# A nanobody interface with a head decoration protein

The target was a head decoration protein from Hyphomicrobiales: MSAESNTQNVKVGIEQGAQRMFVKNGGTLDIEAGGVFSLGGTPFKMARGQATTVTAADTIATGLATVAAVVVSLESDPGDDPFMVSAQIGDQAGSPVAGSIIIKTWKNTGGTDPTPLAATTFAKKVNWIAFGS

The starting binder was a nanobody (VHH): QVQLQESGGGLVQAGGSLRLSCAASGNTFNIDFSGWYRQAPGKEREFVAGIFSGGRIEYADSVKGRFTISRDNAKNTVYLQMNSLKPEDTAVYYCAVRQYSPDDPGTNRAYWGQGTQVTVSS

Predicted complex (target, then binder):
Amino acid sequence: MSAESNTQNVKVGIEQGAQRMFVKNGGTLDIEAGGVFSLGGTPFKMARGQATTVTAADTIATGLATVAAVVVSLESDPGDDPFMVSAQIGDQAGSPVAGSIIIKTWKNTGGTDPTPLAATTFAKKVNWIAFGS
Amino acid sequence: QVQLQESGGGLVQAGGSLRLSCAASGNTFNIDFSGWYRQAPGKEREFVAGIFSGGRIEYADSVKGRFTISRDNAKNTVYLQMNSLKPEDTAVYYCAVRQYSPDDPGTNRAYWGQGTQVTVSS
């Protein structure tokens, strides 16, 4: 058991006998262009970003070829407009945007109708994370 | 980094027409949406019309059939042709664009113009 070998000070490696892969301080695990990281034989990619709303339903290109799941949150506290944010997986076939998500914002009606309506206030920041391939 | 200048507003009689222009200058790469919004006194700013880089166009229901959005990519200018104007169309009209960051392609930002007044008299 040694954090580093006598022949070199490795920052990335596999421990002998322990079945542990490690990345130490100063090490990097880099999946270079053309490389593939897979879980259970399936390519696994993550993309993330922050979108600024321009409509109540904003299509965002993730950079993934396909999107399997998306999570979003408002950057700031909700108000009456927008009251909440949701997202759905967008077009996966490349028309109009492969690997997209759709970020939706909703306003609180208050009053006598509790049903949320599409947001009418924009320029709100939405954080997003998407997973796919 | 994007500056927007609206023009073409003014006073017009009901049933008349106006054409708004929004000229973009500065760094105009990676714009994926250009659109028009309006705000009447005491009301929320509302979406009017938008055009996406792929050519998809959206209109608010209240302006469909009366307003037409178009874009001249060579001039970095977006237009809103407003026909059959009604007193209810009176508002300050704002141009907006959405631009993706060159350093963080998952991140975008909206830029807004200062607005142009449209007044429709009965």

The site centred on the target strand from Arg48 to Thr53, the loop residues Val54 and Thr55, and the following strand from Ala57 to Ala61. The binder's CDR3 loop hydrogen-bonded along the first strand, while its framework rested against target Val54, Thr55, Phe122 and Ala123.

All structures and outcomes here were computed, not measured, and real binding may differ. Numbering is sequential along each chain and follows no antibody scheme. Each variant carried mutations in the best binder so far, called the incumbent.

## CDR1 and CDR3 around target Val54

The first mutation, F33M, replaced a CDR1 ring that lay against target Val54 and Thr55. When it was introduced, predicted binding held steady, and the starting design remained the incumbent. Binder Met33 kept the contact with target Val54 but not Thr55, suggesting that a flexible nonpolar chain could do much of the ring's work.

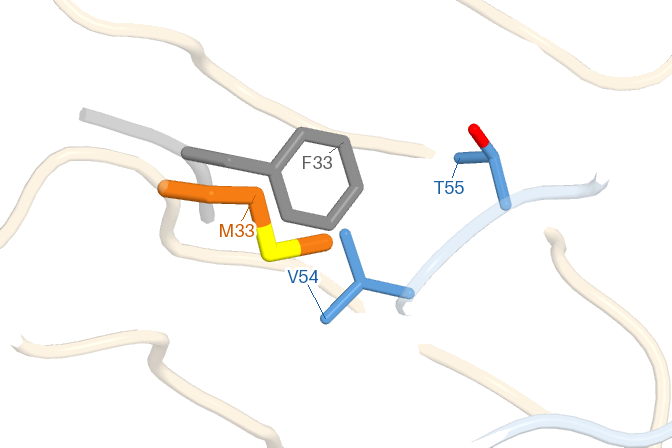
F33M beside target Val54 and Thr55, with the old side chain gray, the new one orange and target residues blue. In every panel, a dashed line is a polar contact in that particular model; the description keeps to bonds found in a majority of the models.

A110S added a hydroxyl to a CDR3 alanine that touched target Thr52. For this variant, the modelled interface bound worse, and the alanine stayed. The binder could not be placed reliably, but a polar group may have been costly to bury where a methyl had sat.

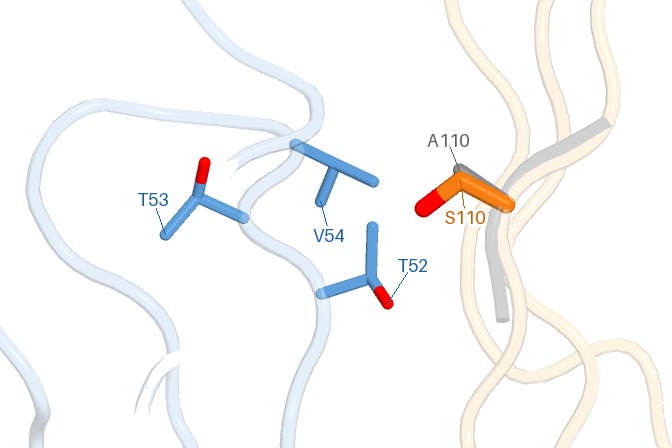
A110S overlaid on the earlier design's pose, near target Thr52, Thr53 and Val54.

The next variant combined F33I, R98Y and T107N. Binder Phe33 touched target Val54 and Thr55, and binder Thr107 hydrogen-bonded to the backbone of target Gln50. Binder Arg98 engaged the target by packing against Val54, forming a salt bridge with Asp58 and bonding to the Thr59 backbone. Applied to the incumbent, the set was predicted to disfavor binding and was dropped. No dependable structure emerged. Losing the salt bridge was a plausible cause, though no mutation was isolated.

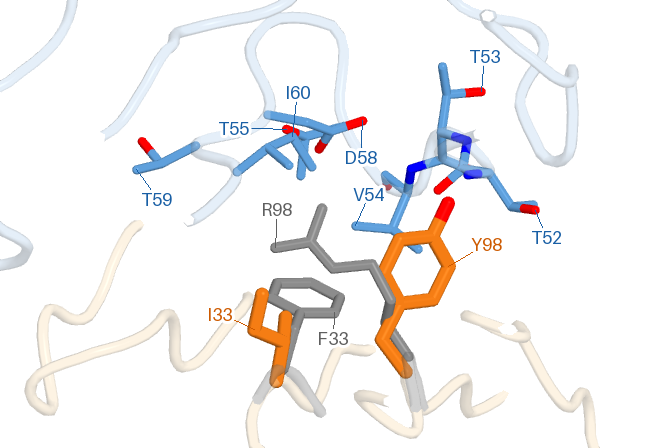
R98Y and F33I overlaid on the earlier design's pose, near target Val54, Thr55, Asp58 and Thr59.

G54D, Y100P and A110L also came together. Binder Gly54, in CDR2, had no lasting contact, binder Tyr100 lay against target Ile60 and bonded to the backbone of target Ala61, and binder Ala110 touched target Thr52. The computed verdict was beneficial, and this variant became the incumbent.

Binder Leu110 now spanned target Thr52, Val54 and Ala123, binder Asp54 met target Pro96, and binder Arg98 gained a bond to the target Thr52 backbone. Binder Pro100 made no lasting contact, and binder Gly106 lost its bond to target Trp128. Broader nonpolar packing may have outweighed those losses, but the credit belonged to the set.

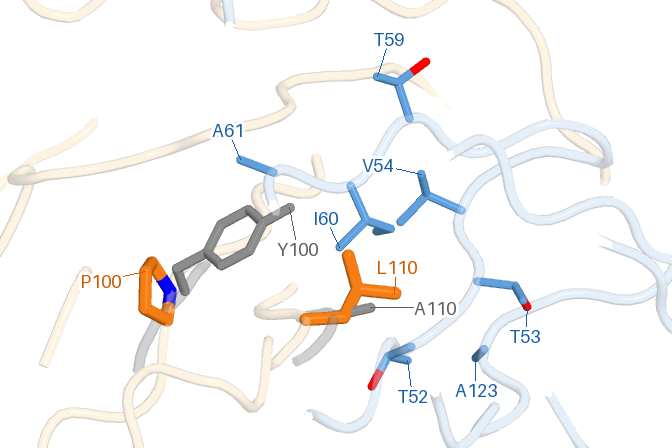
A110L and Y100P among target Thr52, Val54, Ile60, Ala61 and Ala123.

## CDR3 along the target strands

F33Y, N108R and L110F each enlarged a side chain. Binder Phe33 touched target Val54, the backbone of binder Asn108 hydrogen-bonded with target Gln50 and Thr52, and binder Leu110 covered target Thr52, Val54 and Ala123. The variant was expected to bind far less avidly than the incumbent and was discarded. Its placement was uncertain, although the combined bulk may have crowded a close-fitting surface.

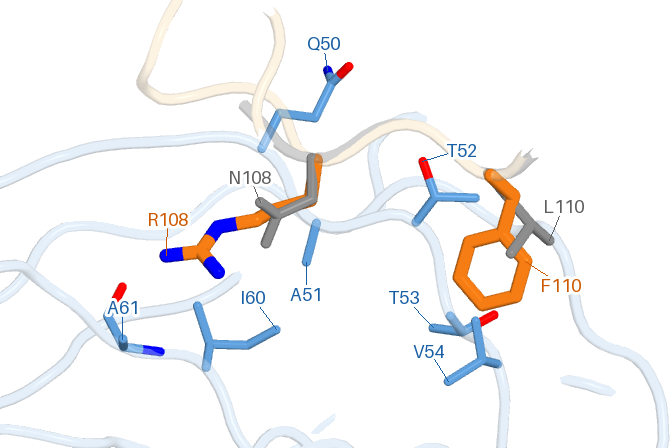
L110F and N108R overlaid on the earlier design's pose, near target Gln50, Thr52 and Val54.

G106E put a charged side chain on a glycine whose backbone paired with that of target Gln50. It seemed to leave predicted affinity far lower, so the glycine was retained. No trustworthy arrangement was found. Glycine fits tight spaces and adopts backbone angles that other residues resist, and the pairing may have needed either property.

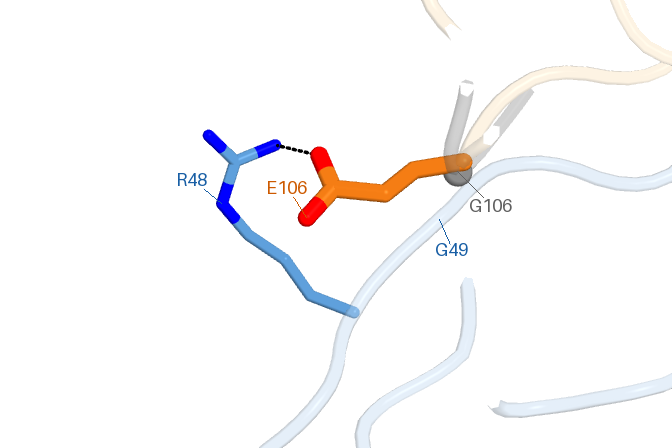
G106E beside target Arg48 and Gly49.

R98Q and G106Q changed that same glycine together with the arginine that contacted target Thr52, Val54 and Asp58. With both glutamines introduced, modelled binding was much looser, and neither was kept. The new contacts could not be established. The result fitted a need for glycine at binder position 106, but removing the arginine's charge could also have explained it.

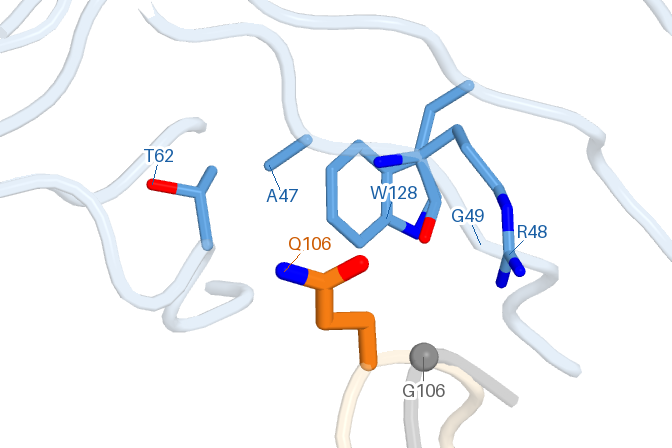
G106Q near target Arg48, Gly49 and Trp128.

Another variant joined R98Y, D104F and T107L. Binder Arg98 formed a salt bridge with target Asp58, binder Asp104 formed one with target Arg48, and binder Thr107 leaned on target Gln50. For this variant, the interface was predicted to bind far worse, and the incumbent stood. The complex had no reliable geometry. Trading complementary charges for uncharged rings probably hurt, though the individual costs remained unknown.

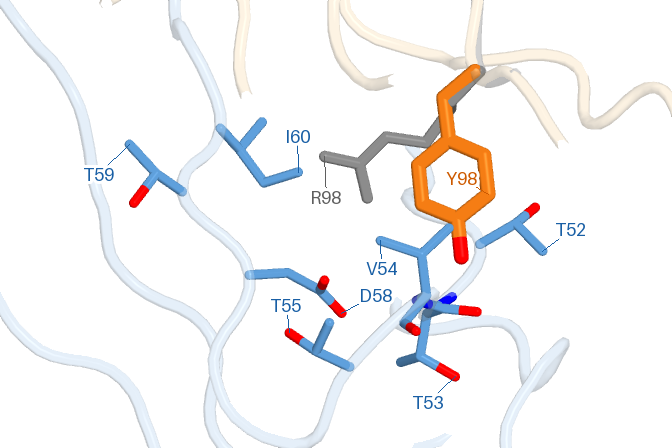
R98Y overlaid on the earlier design's pose, near target Thr52, Val54 and Asp58.

## Side chains in CDR1 and at the base of CDR3

F29D put a carboxylate in place of a CDR1 ring that had no persistent target contact. Applied to the incumbent, it was computed to be roughly binding-neutral and was not adopted. Binder Asp29 also stayed clear of the target, which probably explained the tolerance. The bond from binder Gly106 to target Trp128 returned without evident benefit.

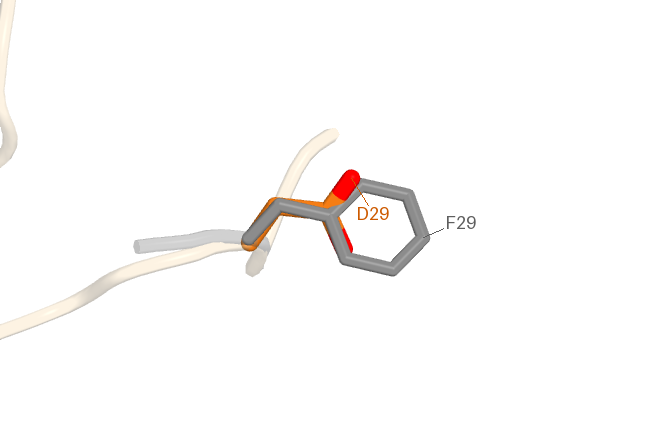
F29D, with no target residue close enough to be drawn.

R98V changed only the arginine that bonded to the target Thr52 backbone, lay against target Val54 and paired with target Asp58. The predicted verdict was strongly detrimental, and the arginine stayed. Although this variant could not be positioned with confidence, it isolated the importance of binder Arg98. Valine offers nonpolar surface, but it presumably lacked the reach, charge and hydrogen-bond donors that this spot required.

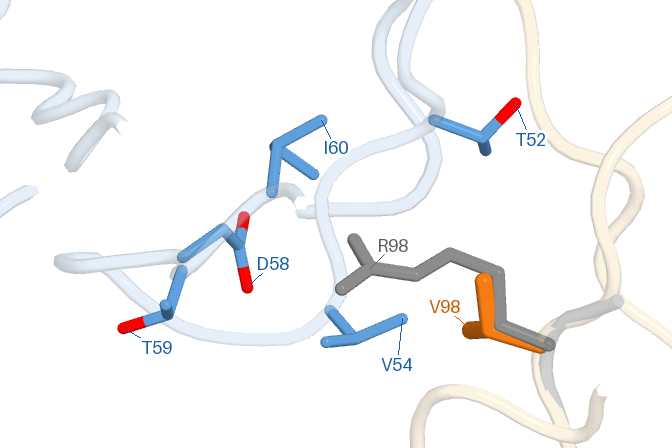
R98V overlaid on the earlier design's pose, near target Thr52, Val54, Asp58 and Thr59.

## CDR2 and the target strand from Ala57 to Ala61

D54S and E58D altered binder Asp54, which rested on target Pro96, and binder Glu58, which grazed target Thr55. The variant was expected to bind more avidly than the incumbent, and it took that place.

The new side chains made only light contact, binder Ser54 with target Pro96 and binder Asp58 with target Thr55 and Ala57. Elsewhere, binder Phe52 gained packing against target Asp58, and binder Arg56 bonded to the target Ala57 backbone. Binder Arg45 replaced binder Phe47 against target Phe122, while binder Leu110 lost touch with target Thr52 and Val54. Smaller side chains and less negative charge may have let CDR2 settle nearer target Asp58, but neither mutation was tested alone.

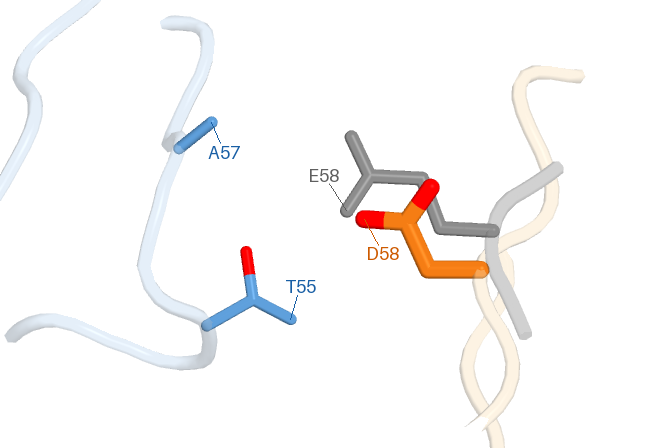
E58D beside target Thr55 and Ala57.

F52I substituted a branched chain for the CDR2 ring lying on target Val54 and Asp58. It appeared to leave computed affinity much lower and was rejected. Binder Ile52 made no sustained contact. Among other losses, binder Arg56 no longer bonded to target Thr59, and binder Arg45 left target Phe122. Gains in CDR3 did not compensate, suggesting that the ring's reach and flat shape mattered beyond hydrophobicity.

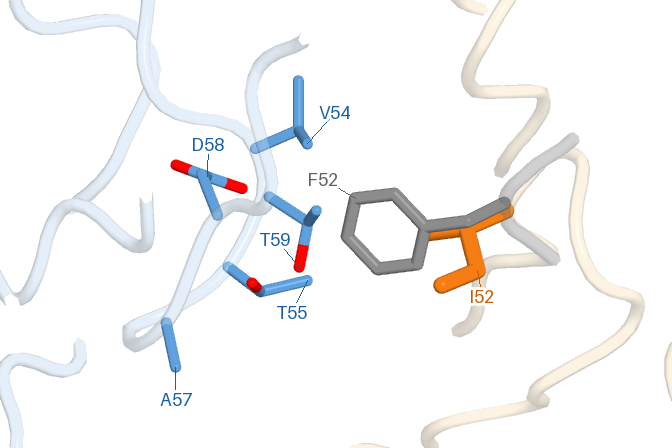
F52I near target Val54, Ala57, Asp58 and Thr59.

S53W placed a large ring at the neighboring binder position, where serine had no regular target contact. When it was introduced, predicted binding tightened, and the variant became the incumbent. Binder Trp53 lay across target Thr59, Ile60 and Ala61 and reached target Val97 in a nearby loop. The broad indole probably buried surface that serine had been too small to cover.

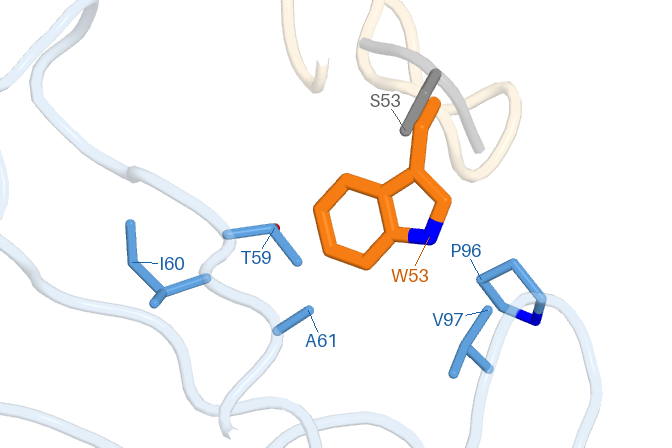
S53W among target Thr59, Ile60, Ala61, Pro96 and Val97.

## Positions across the three loops

F52L, S54A and L110P were combined next. In the incumbent, binder Phe52 touched target Val54, Asp58 and Thr59, binder Ser54 brushed target Pro96, and binder Leu110 again covered target Thr52, Val54 and Ala123. For this variant, the modelled interface bound far worse, and the set was dropped.

Binder Leu52 only skimmed target Ala57 and Thr59, binder Ala54 remained peripheral, and binder Pro110 did not reach target Ala123. Binder Trp53 also lost target Thr59 and Ile60. Removing the phenyl ring may have unsettled CDR2, consistent with F52I, though proline's backbone constraint could have contributed.

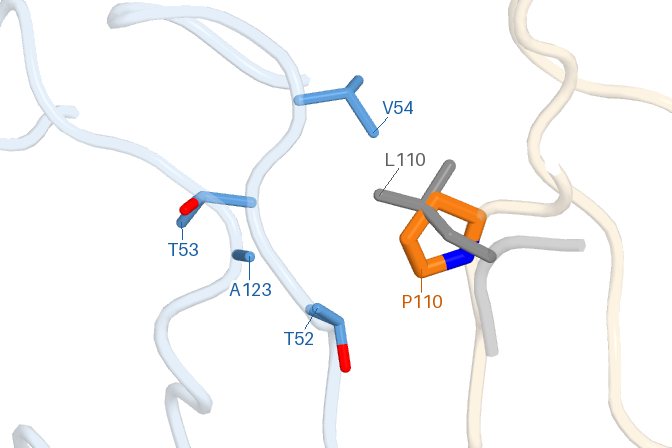
L110P beside target Thr52, Thr53, Val54 and Ala123.

F29D was then tried in this newer background, where binder Phe29 still had no lasting target contact. Applied to the incumbent, it was predicted to be about neutral for binding and was not carried forward. Binder Asp29 remained off the interface, and a new hydrogen bond between binder Asn108 and target Thr52 apparently added little.

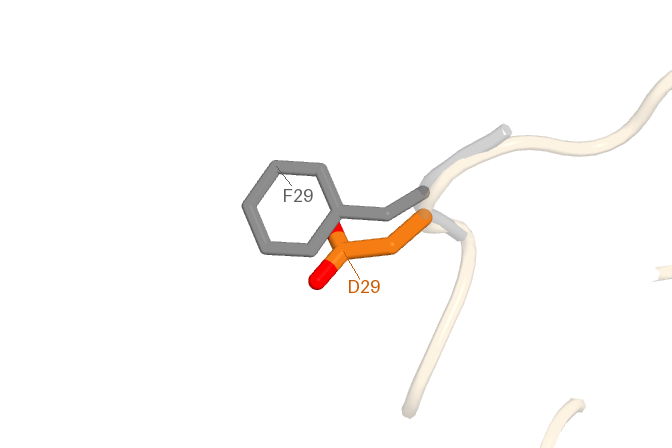
F29D in close-up, with no target residue within drawing distance.

F33L, S54G and N108K changed a residue in each loop. Binder Phe33 touched target Val54, and binder Ser54 grazed target Pro96. Binder Asn108 lay against target Ala51 and hydrogen-bonded with target Gln50 and Thr52. The computed verdict was strongly detrimental, leaving the incumbent in place. No reliable complex was obtained. Lysine may have fitted poorly where a short amide had bonded to the target backbone, but the other mutations could not be ruled out.

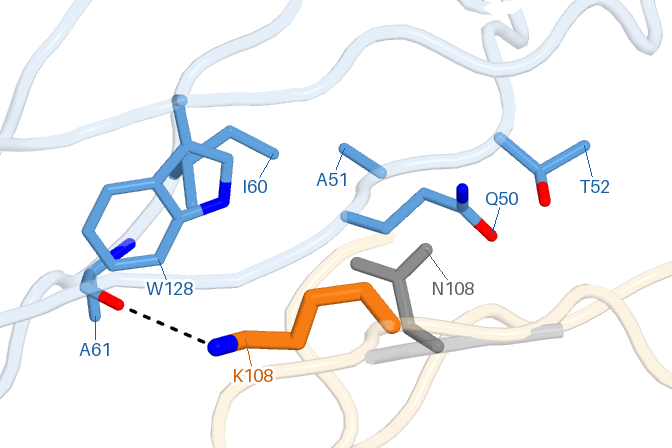
N108K near target Gln50, Ala51, Thr52 and Trp128.

## The whole interface

The best design overall was the variant that introduced S53W: QVQLQESGGGLVQAGGSLRLSCAASGNTFNIDFSGWYRQAPGKEREFVAGIFWSGRIDYADSVKGRFTISRDNAKNTVYLQMNSLKPEDTAVYYCAVRQPSPDDPGTNRLYWGQGTQVTVSS

Relative to the start, it carried S53W, G54S (by way of aspartate), E58D, Y100P and A110L. It was predicted to bind far better than the starting design, with moderate confidence in the modelled interface.

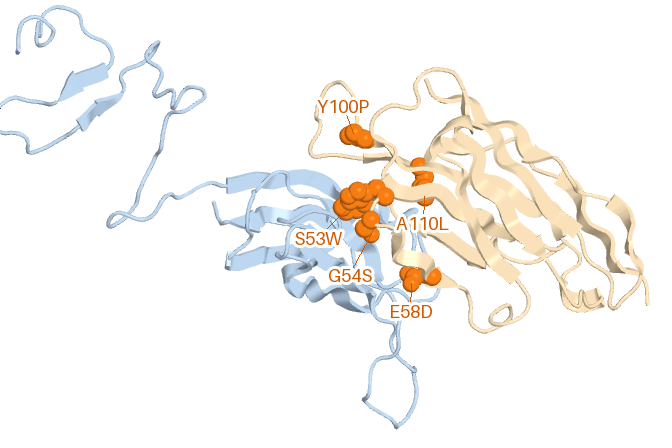
The final complex, with the target pale blue, the binder pale orange and side chains that differ from the start as orange spheres.

The predictions favored a binder that paired with the target backbone at Gln50 and Thr52, surrounded target Val54 with nonpolar surface and met target Asp58 with a positive charge. Single mutations gave the clearest support to binder Arg98 for its long, charged side chain, binder Gly106 for its lack of one, and binder Phe52 and Trp53 for their aromatic faces.

Less directly, they favored keeping the short amide of binder Asn108, the acid of binder Asp104 opposite target Arg48, and the aliphatic chain of binder Leu110. The short polar residues at binder positions 54 and 58 were supported only as a pair. Binder framework residues Tyr37, Arg45 and Trp112 covered target Phe122 but were never varied. Binder position 33 tolerated methionine, and position 29 tolerated aspartate.

The changes to avoid in the binder, according to the predictions, were removing the arginine at 98, adding a side chain at 106, exchanging the ring at 52 for an aliphatic chain and placing a small polar residue at 110.